The target is an HK97 gp10 family phage protein from Gemella, and the sequence used here may be one domain of it. The site of interest is mainly helical, bordered by loops and strands, and mixes hydrophobic side chains with charged ones.

Target sequence: MSNIISIGISDFGLQEYLETYPLKVHIIADKAAYKAAKEGRALLLVTSPVKSGRYARGWSVRNNTTVASGIEYVVHNKNSPYSVHLLEDGHEMFIRGVYTGKRVAGIPHFEKAKEKAGDLFEQYFDDGLRSLD

The starting design is an 89-residue minibinder: MSEIEKELKKYKKKAKELKKKIEELKKERKDEDDYFEEDQLIRLLRIIIEILESLIKNGSSEKKKKRILNRLKEYIKILEEEYEKLKKR

The two are predicted to dock like this:
């Protein structure tokens, strides 16, 4: 179970990719992945649970693309990285370390954004490819 | 110095000069979203320069060096075109 959304093409490194595939396809995929990641983040900003607002404001896009690894954009929560699935799925309530007998209900936000970002990447990549002559 | 070595160094220089131009253009941008495309091109040029440096230093056959160089020339031309589009933005 992952606390991040990873978008891109990471089958092999960029050097190997550039030696094998057309550069214009790489440029299109990179833009599509970036745009999808930004929009996934935007969805998370508005759908995340809000108490103080710190969690919701924590969503950030990081470019993990390296020479060795293909295109990768990561959407992650820099303020509360380990709370994502607790908030998504819910958790047991403790006060002063003692279980209260109550469960805090989850607020779905993360898995929907992950699915949407994946769909958007495919859409934007396909759109970019159709513009090639 | 052989013809292939001269060409490898020529294109390494061209790639470095283009990268520098794009880095200067990036400094003129005020918003992180405004320079995403500059960052994209800079990353690609860094990789191209690394490949060229590797070809200059390694013992690969002249035929292999020419094949890879011809592909990198094509890439540099495309990236020059992308740079010109960004200048107009």
């Amino acid at each position: 179970m992952s606390n991040i959304i990873s978008i891109g093409i990471s089958d092999f490194g960029l050097q190997e990719y550039l030696e094998t595939y057309p550069l214009k396809v790489h440029i299109i995929a990179d833009k599509a992945a970036y745009k999808a990641a930004k929009e996934g983040r935007a969805l998370l900003l508005v759908t995340s649970p809000v108490k103080s607002g710190r969690y919701a404001r924590g969503w950030s896009v990081r470019n993990n693309t390296t020479v060795a690894s293909g295109i990768e954009y990561v959407v992650h929560n820099k303020n509360s990285p380990y709370s994502v699935h607790l908030l998504e799925d819910g958790h047991e309530m403790f006060i002063r370390g003692v279980y209260t007998g109550k469960r805090v209900a989850g607020i779905p936000h993360f898995e929907k954004a992950k699915e949407k970002a994946g769909d958007l990447f495919e859409q934007y990549f396909d759109d970019g490819l159709r513009s090639l002559d | 110095m052989s013809e292939i070595e001269k060409e490898l160094k020529k294109y390494k220089k061209k790639a470095k000069e283009l990268k520098k131009k794009i880095e200067e253009l990036k400094k003129e941008r005020k918003d992180e979203d405004d320079y995403f495309e500059e960052d994209q091109l800079i990353r690609l040029l860094r990789i191209i320069i690394e490949i060229l440096e590797s070809l200059i230093k390694n013992g690969s056959s002249e035929k292999k060096k020419k094949r890879i160089l011809n592909r990198l020339k094509e890439y540099i031309k495309i990236l020059e075109e992308e740079y010109e589009k960004l200048k107009k933005r």

All structures and changes in binding here come from a computational model judging predicted interfaces, with nothing measured. Each candidate makes one or more swaps in the working design, the best binder so far, and is compared with it. At the outset the model cannot place the binder on the target with confidence, so the original side chains have no reliable contacts to describe.

Q: What happens with F36→P + R43→L, which replace an aromatic ring and a positive charge in the binder's second helix?

A: Predicted affinity is lower, and the placement remains uncertain. Proline can disturb a helix and leucine cannot form a salt bridge, so either swap could be responsible.

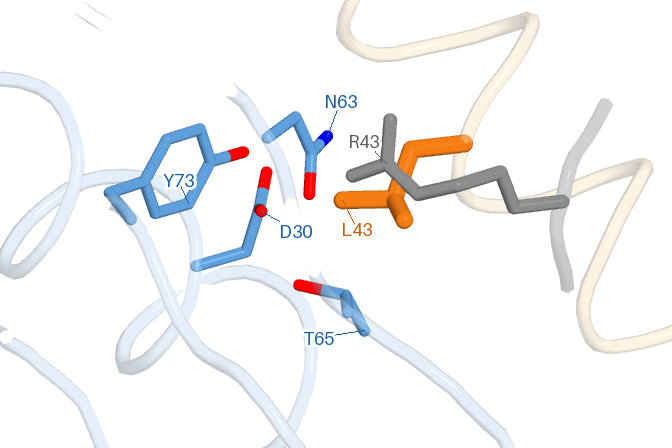
R43→L near target D30, N63 and Y73, with the old side chain gray, the new one orange and target residues blue. The close-ups each come from a single predicted structure, whose polar contacts are dashed; some don't hold up in repeat predictions, and the text doesn't count them.

Q: Does it matter if Q40→V puts a small hydrophobic side chain in place of an amide on the second helix?

A: Computed binding stays about level, and the starting design is kept. With neither version docked convincingly, this says little about what position 40 needs.

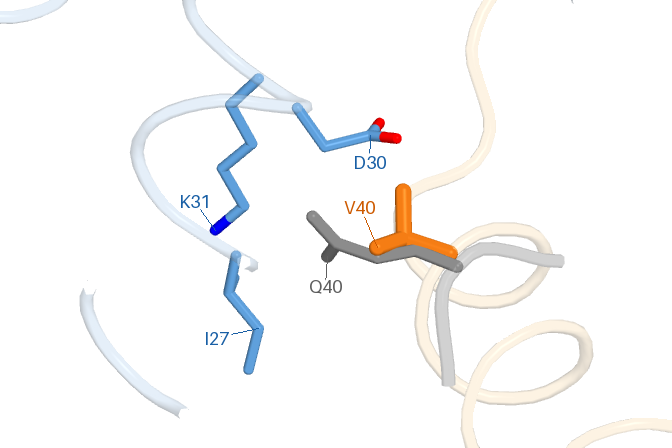
Q40→V beside target I27, D30 and K31.

Q: How does D33→N fare, removing a negative charge from the loop before the second helix?

A: The candidate is less likely to bind, by the model. Asparagine keeps roughly the shape of aspartate, so the charge may matter, but there is no dependable structure to show how.

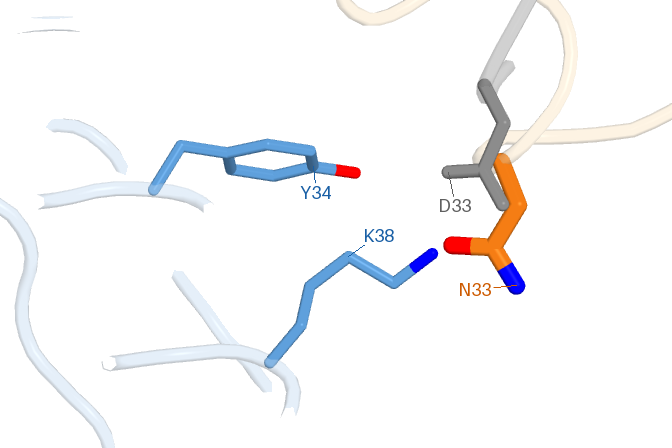
D33→N with target Y34 and K38.

Q: What about L44→V + K77→E + L79→I, which exchange leucines on the second and third helices for beta-branched residues and reverse a charge on the third?

A: The combination is computed to be unfavorable, and its position on the target is unresolved. Valine and isoleucine suit helices less well than leucine, which may contribute.

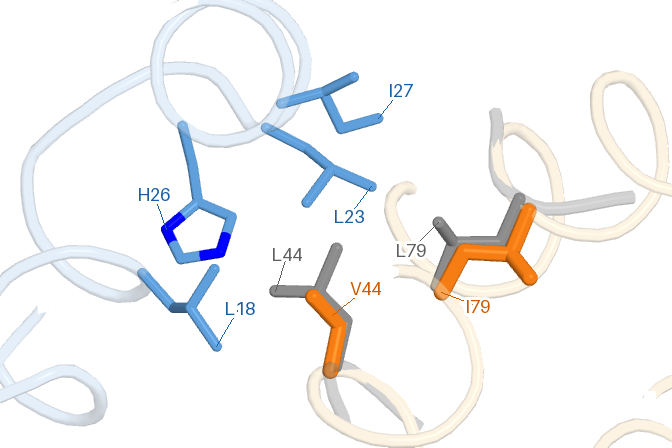
L44→V + L79→I near target L18, L23, H26 and I27.

Q: Suppose R43→K + R71→M + Y75→A keeps a positive charge on the second helix while taking a charge and a ring off the third. What follows?

A: Computed binding goes down. Much of the hydrogen-bonding capacity of these side chains is removed, but with the docking unsettled, no particular lost contact can be blamed.

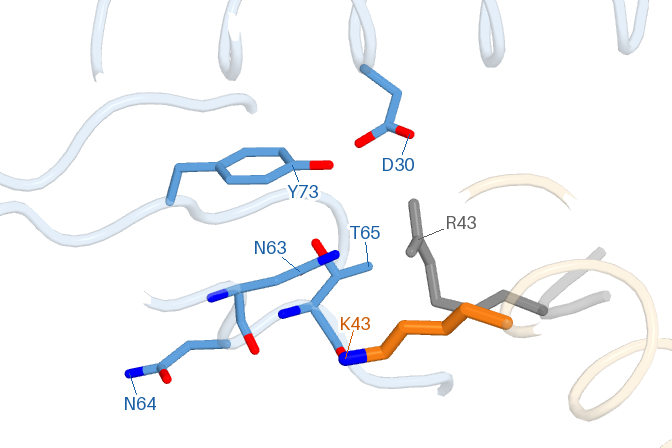
R43→K with target D30, N63 and Y73.

Q: What is the effect of F36→I + E82→R, trading the second helix's ring for a branched side chain and reversing a charge on the third helix?

A: The pair is predicted to be damaging. No clear binding mode appears, so contacts cannot explain the decline.

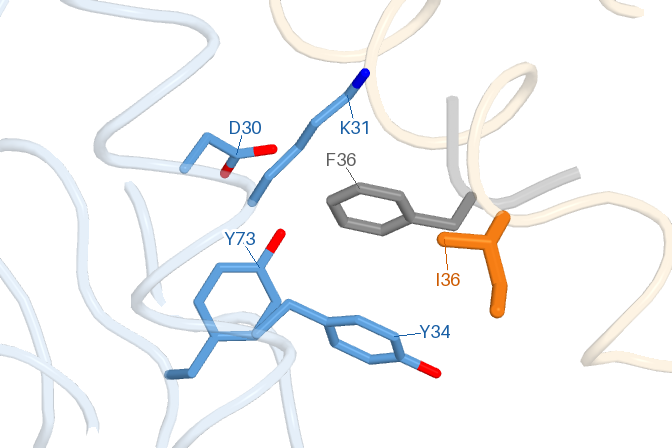
F36→I near target D30, K31, Y34 and Y73.

Q: How does the third helix respond to Y75→I, which gives up the tyrosine's ring and hydroxyl but keeps a hydrophobic surface?

A: Predicted affinity falls, and the starting design stays in place. The docking is still uncertain, although a plain hydrocarbon seems a poor substitute here.

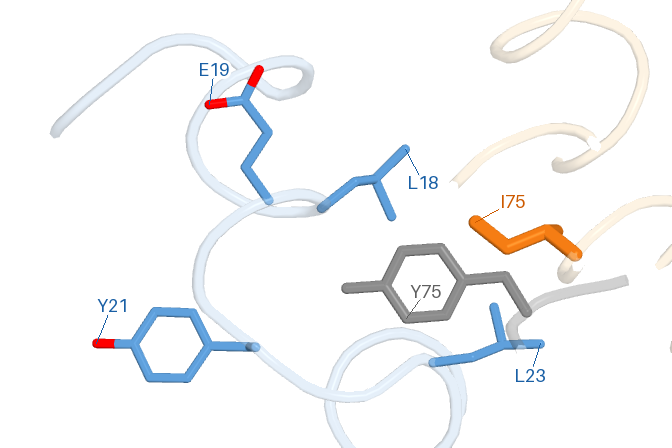
Y75→I beside target L18, E19, Y21 and L23.

Q: What does I68→V do, trimming a single carbon from a side chain on the third helix?

A: This candidate is more likely to bind, by the model, and becomes the working design. The binder now takes a definite position, with its second and third helices against the target. V68 itself makes no consistent contact with the target, so the benefit is presumably indirect, perhaps through the way the binder's helices settle together.

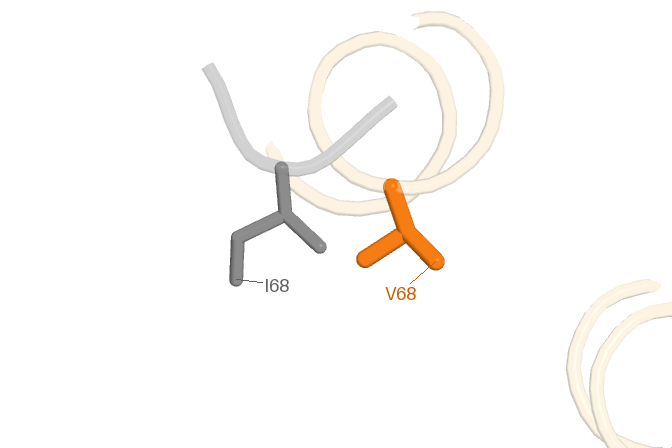
I68→V, with no target residue close enough to be drawn.

Q: In this working design, binder F36 lies against target D30, K31, Y34 and Y73. What does F36→I do on its own?

A: Computed binding drops sharply, and the model can no longer place the binder. This swap isolates position 36. A broad, flat ring probably covers the target's tyrosines and the stem of its lysine in a way that isoleucine cannot.

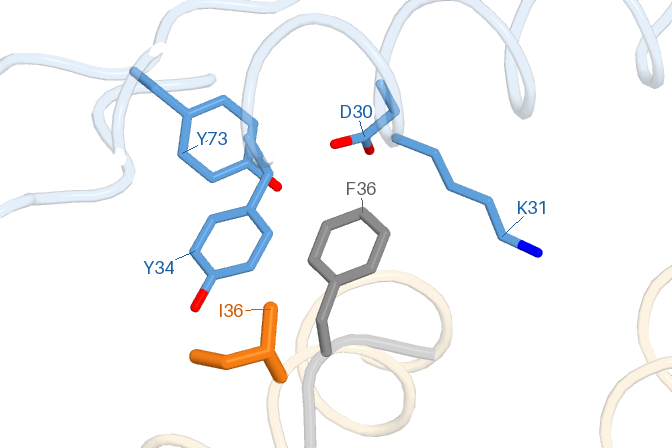
F36→I among target D30, K31, Y34 and Y73.

Q: Binder D34, in the loop, packs and hydrogen-bonds with target Y34 and forms a salt bridge with target K38. Binder F36 covers the neighboring patch, and binder L79 rests on target L23. What comes of D34→L + F36→E + L79→R?

A: The set is predicted to be severely damaging, and the defined binding mode is lost. Leucine cannot supply the aspartate's polar bonds, while two hydrophobic contacts are handed to charged residues. Losing the ring might be enough to explain the result.

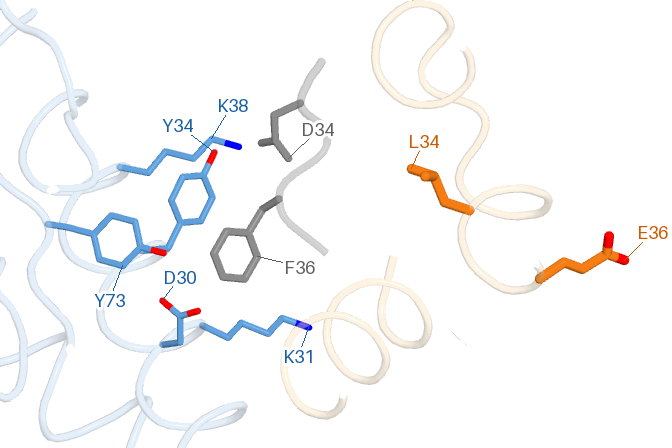
F36→E + D34→L laid onto the earlier design's pose, near target D30, K31, Y34, K38 and Y73.

Q: What about D34→M + R43→H + L44→Q? Besides the loop aspartate's links to target Y34 and K38, this involves binder R43, which forms a salt bridge with target D30 and a hydrogen bond with target Y73, and binder L44, which touches target L23 and H26.

A: Predicted affinity is far lower, with no reliable placement. Methionine and a mostly neutral histidine are unlikely to sustain the salt bridges, and glutamine makes a hydrophobic contact polar. Their separate costs are unknown.

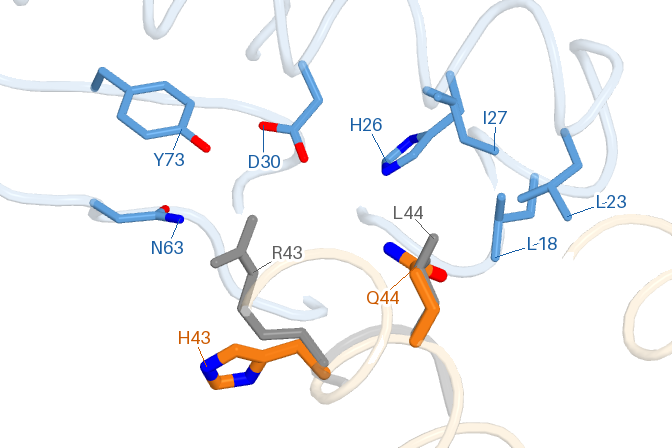
R43→H + L44→Q laid onto the earlier design's pose, near target L23, H26, D30 and Y73.

Q: Can the arginine move one place along? R43→A + L44→R takes it from the position facing target D30 and Y73 and puts it where leucine meets target L23 and H26.

A: By the model, the candidate is much less likely to bind, and its docking becomes uncertain. Adjacent helix positions point about 100 degrees apart, so the new arginine probably faces hydrophobic surface and leaves target D30 without its partner.

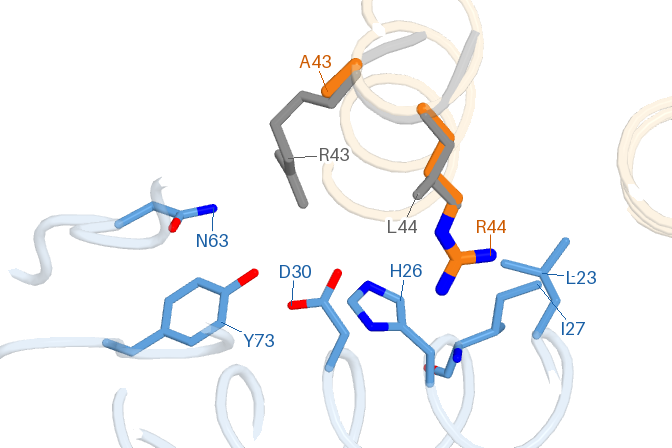
L44→R + R43→A laid onto the earlier design's pose, near target L23, H26, I27 and D30.

Q: Binder E81, on the third helix, has no lasting contact with the target. What happens when E81→Q neutralizes it?

A: The swap is predicted to be tolerated, with little change, and is not carried forward. Glutamine finds no regular partner either, which suggests the charge contributes little in this design.

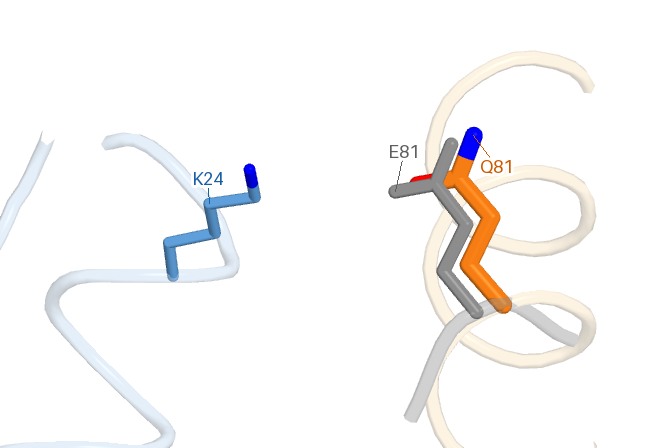
E81→Q near target K24.

Q: Binder E37 forms a salt bridge with target K31, binder I47 touches target L14, and binder I78 sits against target L23 and K24. How does E37→H + I47→M + I78→L fare?

A: It is computed to be strongly unfavorable, and the binder loses its settled position. Histidine removes the negative charge, and the other swaps alter shape even though they stay hydrophobic. Any of them could contribute.

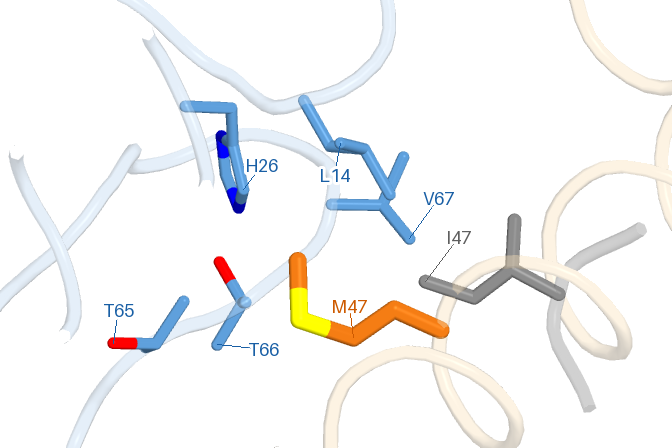
I47→M near target L14, H26 and V67.

Q: Binder L44 contacts target L23 and H26, while binder R71 hydrogen-bonds to the backbone of target L18. What is the result of L44→H + R71→I?

A: Computed binding goes down steeply, and no trustworthy placement remains. Isoleucine's side chain cannot donate a hydrogen bond, and histidine brings polarity to a largely hydrophobic spot. Every candidate replacing binder L44 has fared worse so far, though always with other swaps present.

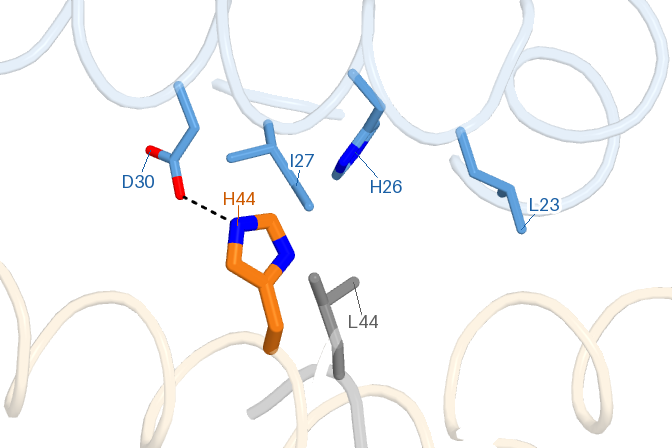
L44→H beside target L23, H26, I27 and D30.

Q: What if E81→D keeps the charge but shortens that third-helix glutamate, which has no regular target partner?

A: Predicted affinity is essentially unchanged, so the working design keeps E81. Aspartate also stays largely clear of the target. Neither length nor charge seems important here at this stage.

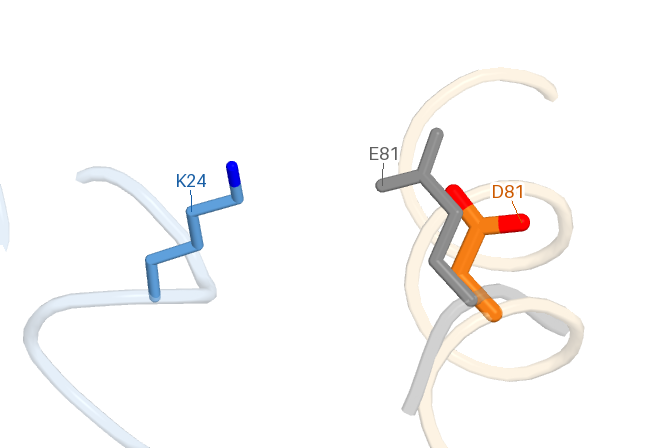
E81→D near target K24.

Q: Binder Y75 packs against target L18 and L23 and hydrogen-bonds to the backbone of target L18. A turn further along the helix, binder I78 meets target L23 and K24. What does the smaller, polar pair Y75→N + I78→T do?

A: Predicted affinity is much higher, and this becomes the working design. Binder N75 hydrogen-bonds to the target backbone at L18, Y21 and L23 while still touching that last leucine, and binder T78 keeps the isoleucine's partners. On the second helix, binder L44 gains contact with target L14, I47 with target L18, and I51 with target E19.

A compact amide can both donate and accept hydrogen bonds, which suits exposed backbone, and less bulk may let the binder sit closer. Small size alone may not suffice, since alanine at 75 belonged to an earlier candidate that fared worse. Neither new swap is tested alone, so the credit belongs to the pair.

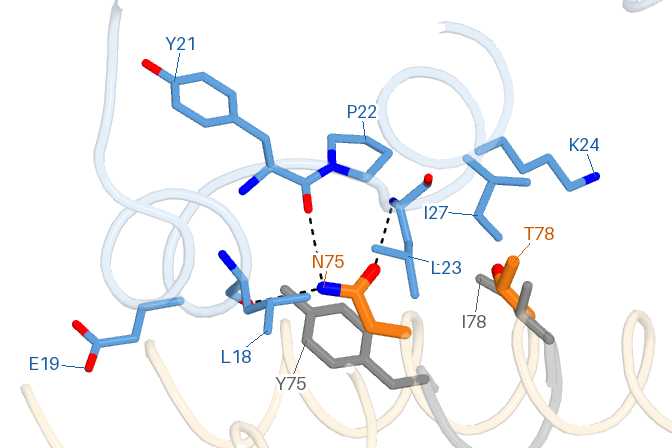
Y75→N + I78→T near target L18, Y21, L23 and K24.

Q: Binder I47 now touches target L14, Q15, L18 and V67, binder I51 touches target Q15 and E19, and binder V68 also meets that glutamate. What follows from I47→V + I51→R + V68→H?

A: The set is predicted to be advantageous and is carried forward as the working design. Binder V47 keeps target L14 and V67, while binder R51 and H68 only graze target E19. Binder D34 gains packing against target Y34, L44 against target I27, and R71 adds a hydrogen bond to the backbone of target Y17. Meanwhile, binder Q40 loses its packing against target D30, and L44 leaves target L18 and H26.

The contacts do not clearly explain the gain. Polar residues may suit the edge near target E19, and arginine could offer some attraction at a distance, though no salt bridge appears.

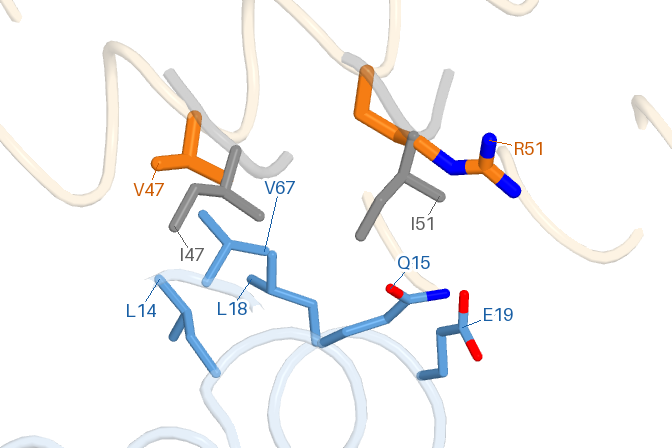
I47→V + I51→R near target L14, Q15, L18, E19 and V67.

Q: What happens with R51→I + H68→V + R71→K? The first two restore hydrophobic residues where the binder only brushes target E19. The third replaces an arginine that hydrogen-bonds to the target backbone at Y17, L18 and Y21 and lies against target L18, E19 and T20.

A: Computed binding goes down, and the working design is retained. Binder I51 packs against target Q15, L18 and E19, and V68 against target E19. Binder R43, L44 and L72 pick up contacts with target L14, H26 and L18, respectively. Binder K71 still touches target E19 and T20, but keeps only the backbone bond to target Y21.

The added packing does not bring a net gain. Lysine's single amino group probably cannot match the spread of hydrogen bonds from arginine, although the two reversals may share the blame.

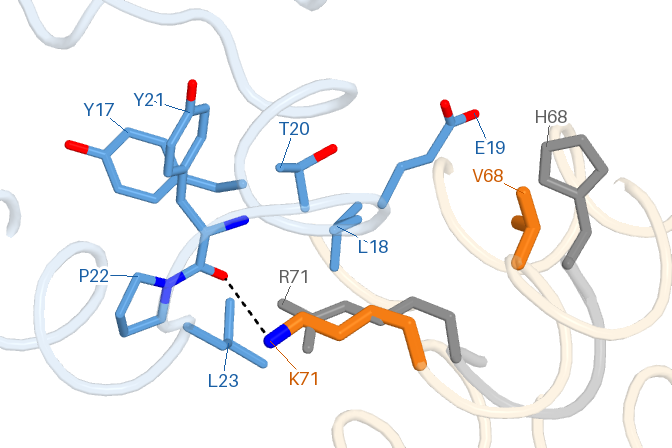
R71→K + H68→V near target Y17, L18, E19, T20 and Y21.

The best design overall differs from the start by I47→V + I51→R + I68→H + Y75→N + I78→T, with position 68 passing through valine. Its predicted affinity is far higher than the starting design's, and its interface is modelled with confidence.

Final sequence: MSEIEKELKKYKKKAKELKKKIEELKKERKDEDDYFEEDQLIRLLRVIIERLESLIKNGSSEKKKKRHLNRLKENIKTLEEEYEKLKKR

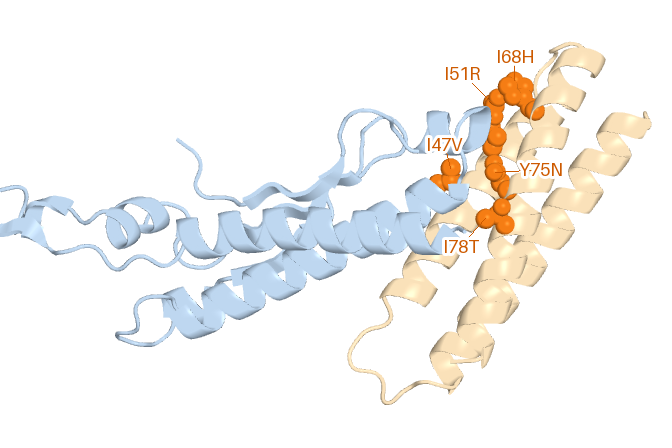
The whole final complex, with the target pale blue, the binder pale orange and side chains that differ from the start as orange spheres.

For this target, the predictions favor a hydrophobic center with polar bonds on either side. In the center, binder L44 covers target L14 and I27, V47 meets target L14 and V67, I48 meets target L18, and L79 meets target L23. Medium or small aliphatic side chains suit these positions.

On one side, the model favors hydrogen bonds to the target's backbone, from arginine at binder 71 to target Y17, L18 and Y21, and from asparagine at 75, which retains its bond to target L18 in the final design. A compact threonine at 78 rests against target K24. Binder E81 ends up in a salt bridge with that lysine, although swapping it earlier made little computed difference. Positions 51 and 68, at the edge, can be polar.

On the other side, the predictions favor an aromatic ring at binder 36 against target D30, K31 and Y34, the interface requirement best supported by a lone swap. Complementary charges surround it: binder D34 with target K38, E37 with target K31, and R43 with target D30. Binder Q40 adds hydrogen bonds to target D30 and the backbone of target I27.

The predictions argue against losing the ring at 36, removing those salt bridges, putting polar or charged residues at 44, or giving up arginine at 71. Apart from the ring, these cautions rest on combined swaps, so they apply more firmly to the overall pattern than to any one residue.